# Tuning a nanobody against a bacterial cupin domain

The target is a bacterial cupin domain-containing protein: MLREILTDRSDVLVRRVVLEPGEAMPWHTDPCRRFTVVVRGERIAIEFRDSGERITVPVHPGLADWDEPDPRVHRAVNDGTVPYEEVVLFFRDPPGCDPQPEHPGSA

The starting binder is a 117-residue nanobody: QVQLAESGGGLVQPGGSLRLSCSASGGTFNFFRMGWYRQAPGKQRELVASIIKVLGDVTNYADSVKGRFTISRDNVEKRVYLEMNNLKPEDTAVYYCNAERGGVDYWGQGTQVTVSS

Folding the sequences together gives this model.
């Protein structure tokens, strides 16, 4: 997994991620509002640790959406056959939200 | 503690169209799988369509309604819609809005849809 901070401001953190086929992000929550733009890819799976639910999401370049804060421990997995790349804008509103804290192995 | 209210049911001729609407209040709307179920007299309640927000929207449909019905959601207004086209007499039922999270379901009161000549 490639992870690169593009901009880190007091009001917004902008991050690029590349997942190779079969790679997963760490388990995390999202206490900040965020806007995601897909740069490339064909498919990801979103996994929720507590429920065990797995949702397959077809994606394409230019797919973009707004997401409200999400307290559920989850991760994205590239279950496609090509690299998945996204850019995410994490808005620090309310002030003091921590962009995407990791939850490694315990809830 | 999600409250759901359906509207848009009614009487329609075969081949006609209706649009059902469901407003949601309470809870965090975006985290719920929203859905429409229906129950005809003497039958069990069955899934018609569902929608969940994970990056965009992911939808699912019963085979009997694919290509005729469309589910959508407005996450700003906290509403879910069911656009029903080419209605058939077998679509006659009470339609229920549903919100589901972690195996817990919330239901509206239902709205009657009757397809009859």
């Amino acid at each position: 997994m490639l992870r690169e901070i593009l901009t880190d401001r007091s009001d917004v953190l902008v991050r690029r991620v590349v997942l190779e086929p079969g790679e997963a992000m760490p388990w995390h929550t999202d206490p900040c509002r965020r806007f995601t733009v897909v740069v490339r890819g064909e498919r990801i799976a979103i996994e929720f640790r507590d429920s065990g639910e797995r949702i397959t999401v077809p994606v394409h370049p230019g797919l973009a959406d707004w997401d409200e804060p999400d307290p559920r421990v989850h991760r994205a997995v590239n279950d496609g056959t090509v690299p998945y790349e996204e850019v995410v804008l994490f808005f620090r509103d309310p002030p003091g939200c921590d962009p995407q804290p990791e939850h490694p192995g315990s809830a | 503690q999600v409250q759901l209210a359906e509207s848009g049911g009614g009487l329609v001729q075969p081949g006609g169209s209706l649009r059902l609407s469901c407003s949601a209040s309470g809870g965090t709307f975006n985290f719920f799988r929203m859905g429409w179920y229906r129950q005809a007299p003497g039958k069990q309640r069955e899934l018609v369509a569902s929608i969940i927000k994970v990056l965009g929207d992911v939808t699912n449909y019963a085979d009997s309604v694919k290509g005729r019905f469309t589910i959508s959601r407005d996450n700003v207004e906290k509403r879910v819609y069911l656009e029903m086209n080419n209605l058939k007499p077998e679509d006659t039922a009470v339609y229920y809005c549903n919100a589901e999270r972690g195996g817990v379901d919330y239901w509206g009161q239902g709205t009657q849809v009757t397809v009859s000549s």

Residues are numbered sequentially along each chain, without an antibody numbering scheme. Every structure and every effect on binding described here is a computer prediction, not a measurement.

The site spans several target strands and a loop running from Glu68 to Arg72. The strands offer nonpolar side chains, including Ile46, Phe48, Ile55 and Val57, as well as the acidic Glu53, Asp65 and Asp67. The nanobody starts with its CDR2 against the strands, while CDR1 reaches both the loop and the target's Glu53.

## Mutant 1

Asn30Asp, Phe31Ile, Arg33Gly and Ile52Val together are computed to be unfavorable. In the starting binder, Phe31 lies against the target's Pro69 to Arg72, Arg33 forms a salt bridge with the target's Glu53, and Ile52 rests on the target's Ile55. The mutations shrink two nonpolar side chains and remove a charge partner. Any of these could matter, but the mutant has no reliable pose to inspect.

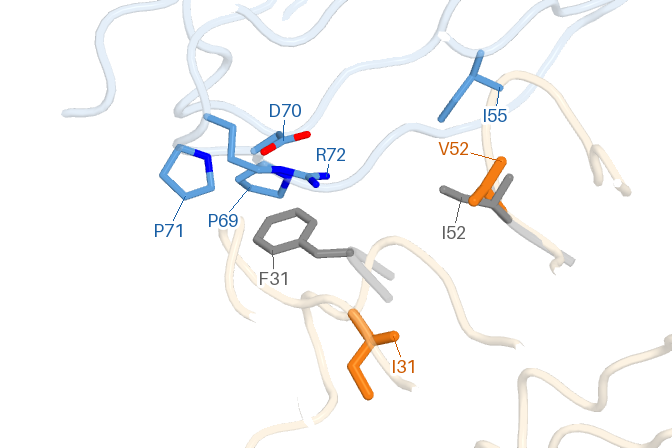
Phe31Ile and Ile52Val near the target's Ile55 and Pro69 to Arg72, with old side chains gray, new ones orange and target residues blue. Throughout, dashed lines are the polar contacts of just the one model drawn; only those that persist from model to model count as bonds in the text.

## Mutant 2

Pairing Ile52Ala with Lys53Arg is also computed to be unfavorable, and the binder's placement is uncertain. The original Lys53 forms salt bridges with the target's Asp65 and Asp67 and hydrogen bonds to the backbone of its Trp66. Arginine keeps that charge, so the likelier cost is alanine's short reach toward the target's Ile55.

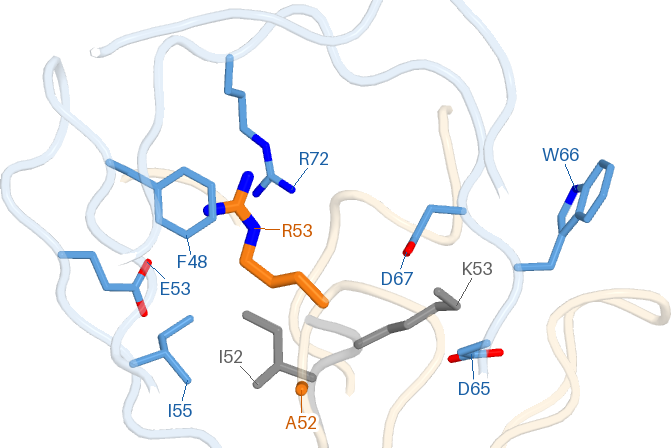
Lys53Arg and Ile52Ala laid onto the earlier pose, near the target's Ile55, Asp65 and Asp67.

## Mutant 3

Phe31Leu with Asp57Tyr is computed to be favorable, giving a new best design so far. Leu31 covers less of the target loop, touching Asp70 and Pro71, but its backbone hydrogen bonds to Arg72 there. Binder position 57 had no steady contact, and as tyrosine it grazes the target's Asp65. Removing a negative charge near that acidic patch may help, though the two mutations cannot be separated.

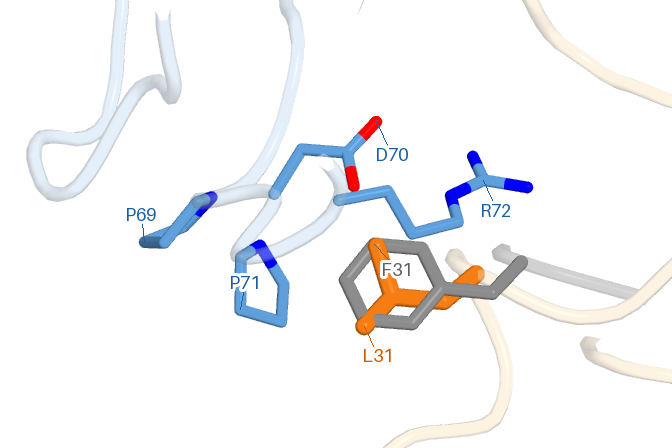
Phe31Leu beside the target's Pro69, Asp70, Pro71 and Arg72.

## Mutant 4

For Arg33Asn plus Val54Trp, the computed effect is unfavorable. The binder's Val54 sits against the target's Phe48, Ile55 and Val57. The larger tryptophan leaves Ile55 and reaches Ile46 and His74. However, neutral Asn33 loses the salt bridge to the target's Glu53, the pose shifts, and the binder's Leu31 stops packing on the loop. Those losses may outweigh the new contacts.

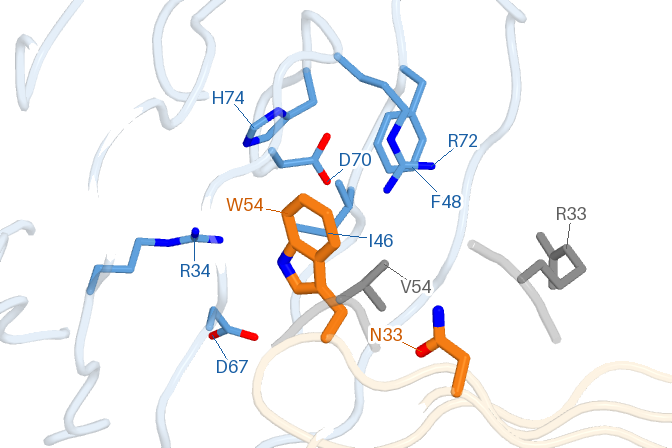
Val54Trp and Arg33Asn, with the target's Ile46, Phe48, Arg72 and His74.

## Mutant 5

The combination of Asn30Lys, Leu31Val, Arg33Lys and Arg101Val is computed to be unfavorable. In a shifted pose, the binder's Lys30 gains a salt bridge to the target's Asp67 but also approaches its like-charged Arg34. Val31 loses hold of the target loop, and Val101 gives up a marginal contact there. Lys33 no longer pairs with the target's Glu53, which suggests that charge alone does not secure that bridge.

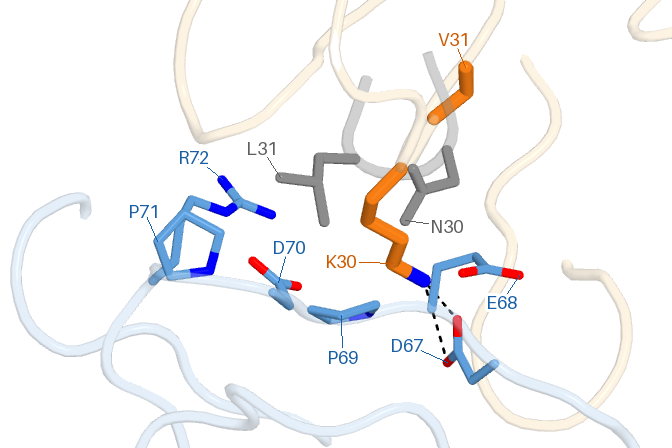
Asn30Lys and Leu31Val along the target's Asp67 to Arg72.

## Mutant 6

Lys53Val and Arg101Asp are computed to be strongly unfavorable as a pair, with no dependable pose. The binder's Arg101 only brushed the target's Pro71, whereas Lys53 engaged the target's Asp65, Trp66 and Asp67. Valine's side chain can form neither salt bridges nor hydrogen bonds, making it the more plausible cause.

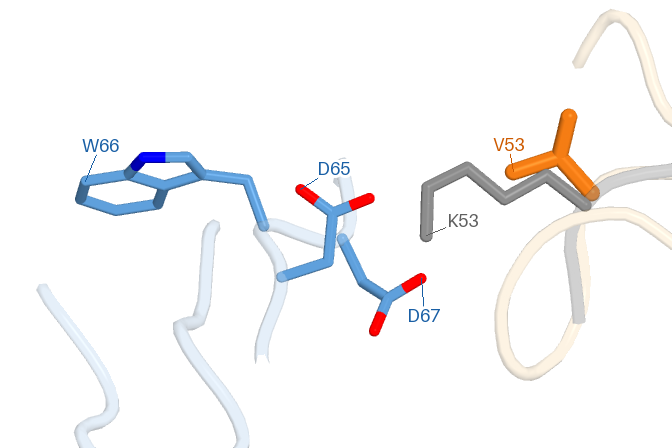
Lys53Val laid onto the earlier pose, facing the target's Asp65, Trp66 and Asp67.

## Mutant 7

Asn30Thr, Arg33Phe, Lys53Arg and Leu55Met give a mutant computed to be strongly unfavorable. Phenylalanine cannot replace the salt bridge to the target's Glu53. Methionine puts a more flexible chain where the binder's Leu55 nestled against the target's Thr36, Ile44 and Leu63. With four mutations and no trustworthy pose, the cause stays open.

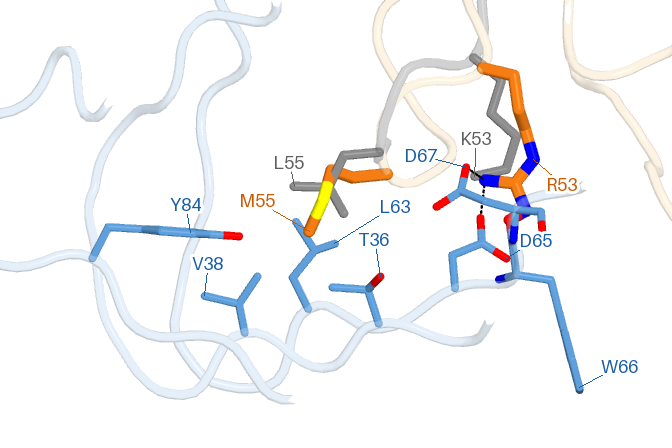
Leu55Met and Lys53Arg, with the target's Thr36, Leu63, Asp65 and Asp67.

## Mutant 8

Lys53His with Val54Phe is computed to be roughly neutral, so the best design so far stays. His53 trades both salt bridges for a hydrogen bond to the target's Asp65. Phe54 reaches the target's Ile46 and His74 while keeping contact with Phe48, and the backbone of the binder's Leu55 gains a hydrogen bond to the target's Asp67. These gains may offset the lost charge pairing.

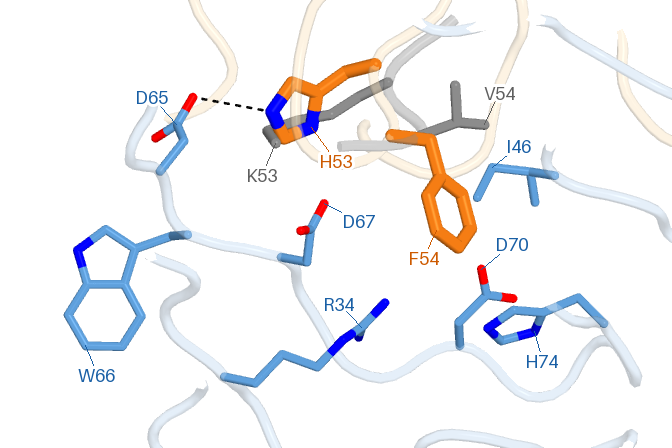
Val54Phe and Lys53His near the target's Ile46, Asp65, Asp67 and His74.

## Mutant 9

Phe32Ile, Ile52His, Lys53Arg and Val58His together are computed to be strongly favorable, and all four are carried forward. The pose shifts, and Ile32 takes over from Leu31 as the binder's contact with the loop, resting on the target's Asp70 and Arg72. Arg53 keeps the lysine's salt bridges and hydrogen bond, and His58 packs on the target's Ile55 and Val57, as valine did.

Where Ile52 touched only the target's Ile55, His52 also packs on Phe48 and hydrogen bonds to Glu53 and Arg72. A flat ring that can both donate and accept hydrogen bonds seems well suited to this mixed surface, although no mutation here is tested alone.

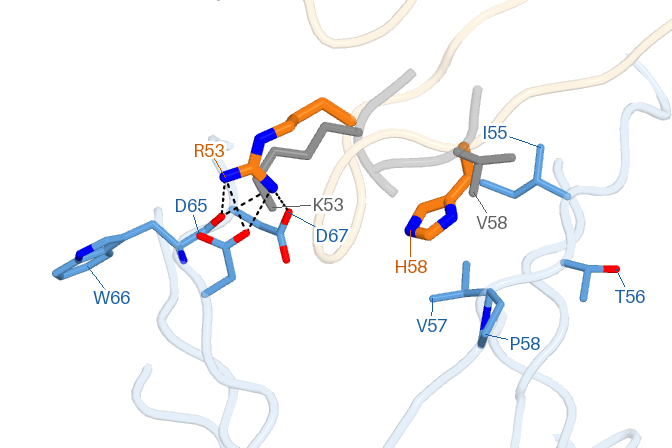
Lys53Arg and Val58His, with the target's Ile55, Val57, Asp65 and Asp67.

## Mutant 10

Ser50Leu plus Arg53Tyr is computed to be strongly unfavorable and leaves the pose unresolved. The binder's Ser50 had been hydrogen bonding to the target's Glu53, and leucine may crowd that spot. Tyrosine meanwhile removes the positive charge facing the target's Asp65 and Asp67.

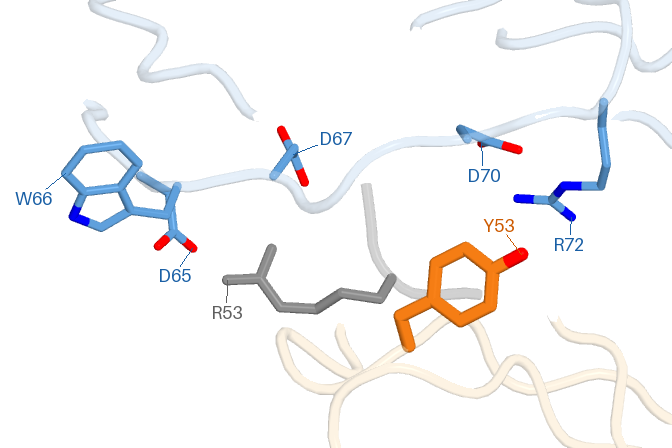
Arg53Tyr laid onto the earlier pose, near the target's Asp65, Trp66 and Asp67.

## Mutant 11

With Arg53Gly and Gly103Tyr, the computed outcome is strongly unfavorable, and no convincing pose emerges. Glycine removes the whole side chain that bridged the target's Asp65 and Asp67, a likely cost. Tyrosine also adds bulk in CDR3, where the binder's Gly103 only skimmed the target's Pro71.

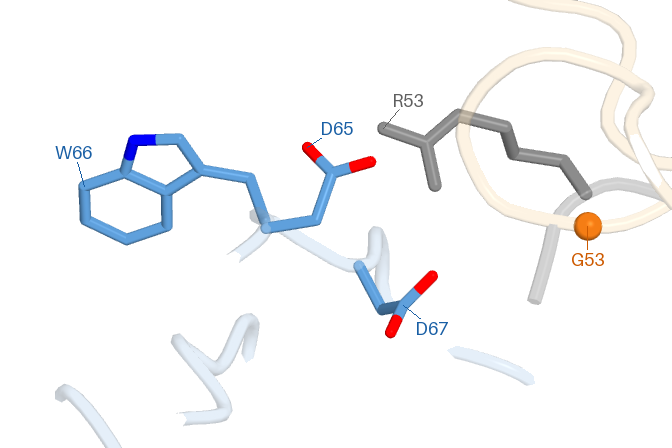
Arg53Gly laid onto the earlier pose, opposite the target's Asp65 to Asp67.

## Mutant 12

Thr28Ile, Arg33Lys, His52Ile and His58Ile are jointly computed to be strongly unfavorable. The binder's Thr28 had no steady contact, but the other three residues did. Ile52 cannot make histidine's hydrogen bonds to the target's Glu53 and Arg72, Lys33 may hold that glutamate less well, and Ile58 changes the shape presented to the target's Ile55 and Val57. Without a reliable pose, these remain inferences.

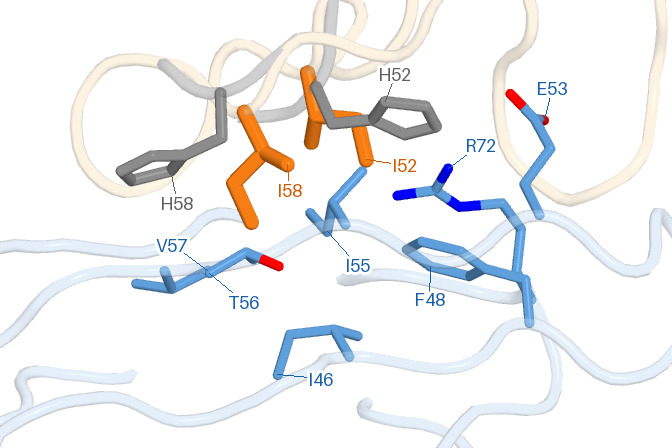
His58Ile and His52Ile laid onto the earlier pose, with the target's Phe48, Glu53, Ile55, Val57 and Arg72.

## Mutant 13

The set Thr28Ser, Leu31Phe, Ile32Tyr and His52Ile is computed to be strongly unfavorable, again without a settled pose. Binder positions 28 and 31 had no steady contacts to lose. Suspicion falls on the missing His52 hydrogen bonds and on the bulky tyrosine, which replaces Ile32 against the target's Asp70 and Arg72.

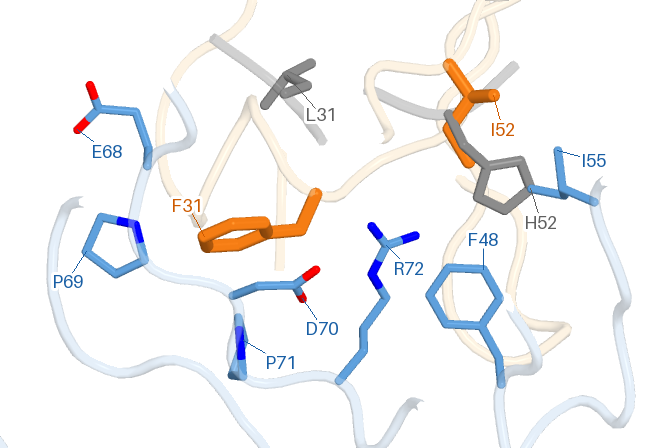
His52Ile and Leu31Phe, with the target's Phe48, Ile55 and Glu68 to Arg72.

## Mutant 14

Val54Tyr with Gly102Ala is computed to be favorable and becomes the best design so far. Val54 touched the target's Ile46 and Ile55, while Tyr54 keeps only Ile46. Ala102 grazes the target's Pro71 just as glycine did. The contacts do not explain the gain.

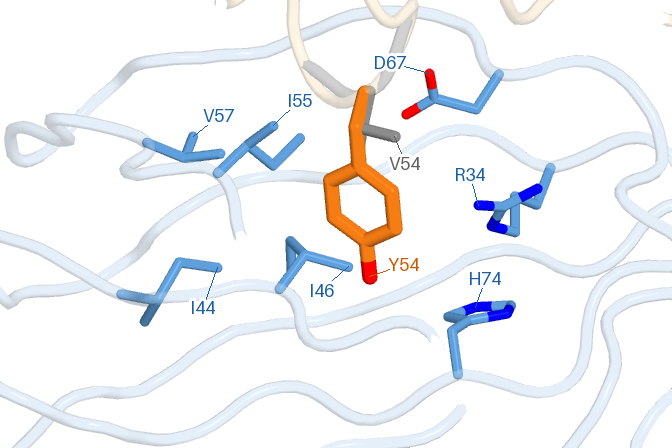
Val54Tyr among the target's Ile46, Ile55, Val57 and His74.

## Mutant 15

Combining Ile32Ala and Ser50Arg is computed to be strongly unfavorable, with no credible pose. Alanine strips away most of the side chain lying on the target's Asp70 and Arg72. Arg50 could in principle pair with the target's Glu53, but the binder's Arg33 and His52 already engage it, so there may be little room.

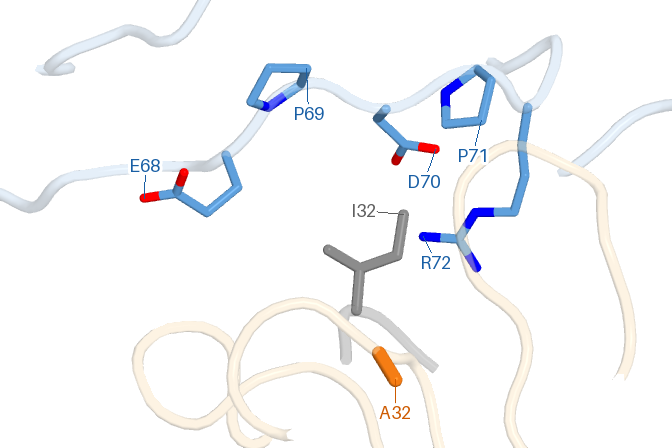
Ile32Ala laid onto the earlier pose, beside the target's Asp70 and Arg72.

## Mutant 16

Asn30Asp, Leu31Phe, Ser50Ala and Glu100Asp together are computed to be favorable, and all are kept. Asp30 loses asparagine's contact with the target's Glu68, Phe31 makes no steady contact, and the shorter Asp100 only brushes the target's Arg72. Ala50 gives up the hydrogen bond to the target's Glu53, so that bond appears dispensable. The binder's framework Asn60 now packs on the target's Ile55, but the contacts otherwise say little about the improvement.

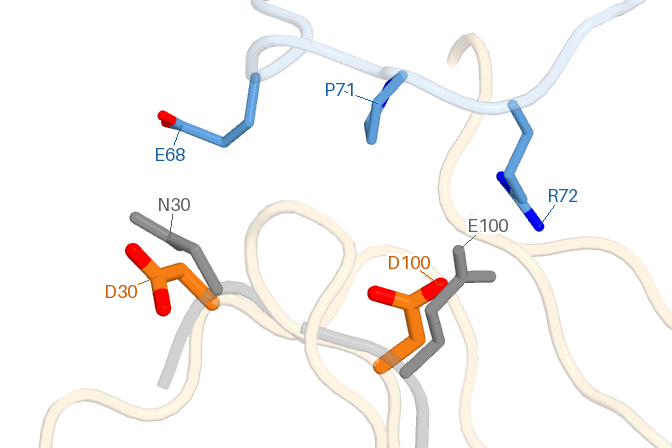
Glu100Asp and Asn30Asp, with the target's Glu68, Pro71 and Arg72.

## Mutant 17

His58Ser with Asp100Leu is computed to be strongly unfavorable, and the pose becomes uncertain. The binder's His58 had packed on the target's Ile55 and Val57 and hydrogen bonded to the backbone of its Thr56. Serine is probably too small to cover that strand. Leu100 also removes a negative charge near the target's Arg72.

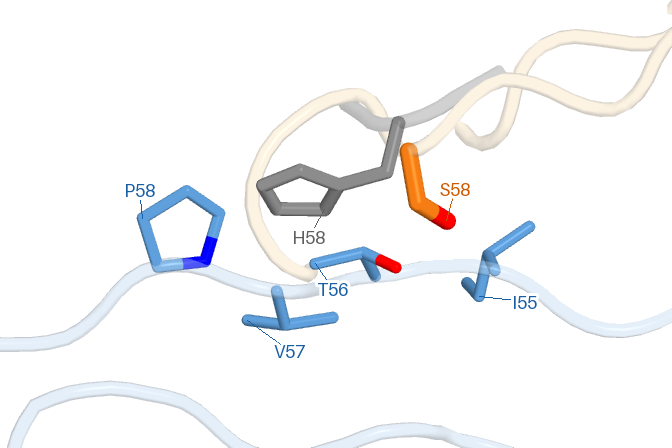
His58Ser laid onto the earlier pose, along the target's Ile55 to Pro58.

## The final design

Mutant 16 is the best overall, with a confidently predicted interface and far better computed binding than the start. It carries Asn30Asp, Phe32Ile, Ser50Ala, Ile52His, Lys53Arg, Val54Tyr, Asp57Tyr, Val58His, Glu100Asp and Gly102Ala, and position 31 is back to phenylalanine.

Its sequence is: QVQLAESGGGLVQPGGSLRLSCSASGGTFDFIRMGWYRQAPGKQRELVAAIHRYLGYHTNYADSVKGRFTISRDNVEKRVYLEMNNLKPEDTAVYYCNADRAGVDYWGQGTQVTVSS

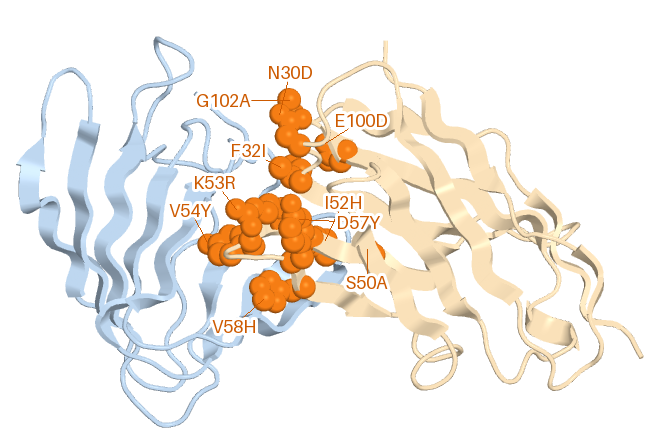
The final complex, with the target pale blue, the binder pale orange and side chains that differ from the start as orange spheres.

## What this target wants

The predictions favor an interface built mainly on CDR2. Binder position 53 suits a long, positive side chain facing the target's Asp65 and Asp67. Histidine at 52 links the target's Glu53 and Arg72 while packing on Phe48 and Ile55. Tyr54 lies against the target's Ile46 and His74, and His58 covers its Ile55 and Val57. The binder's Leu55 touches the target's Thr36, and the backbones of Leu55 and Gly56 hydrogen bond to the target's Asp67 and Asp65, respectively.

In CDR1, the predictions favor isoleucine at 32 against the target loop and arginine at 33 paired with the target's Glu53. The framework's Leu47 and Asn60 also meet that glutamate, and binder position 50 beside it seems best kept small.

The mutations to avoid appear to be replacing Arg33 or His52, putting valine, glycine or tyrosine at 53, adding bulk at 50, and cutting 32 or 58 down to a very small side chain. Since every mutant combines several mutations, these are patterns in the predictions rather than isolated effects.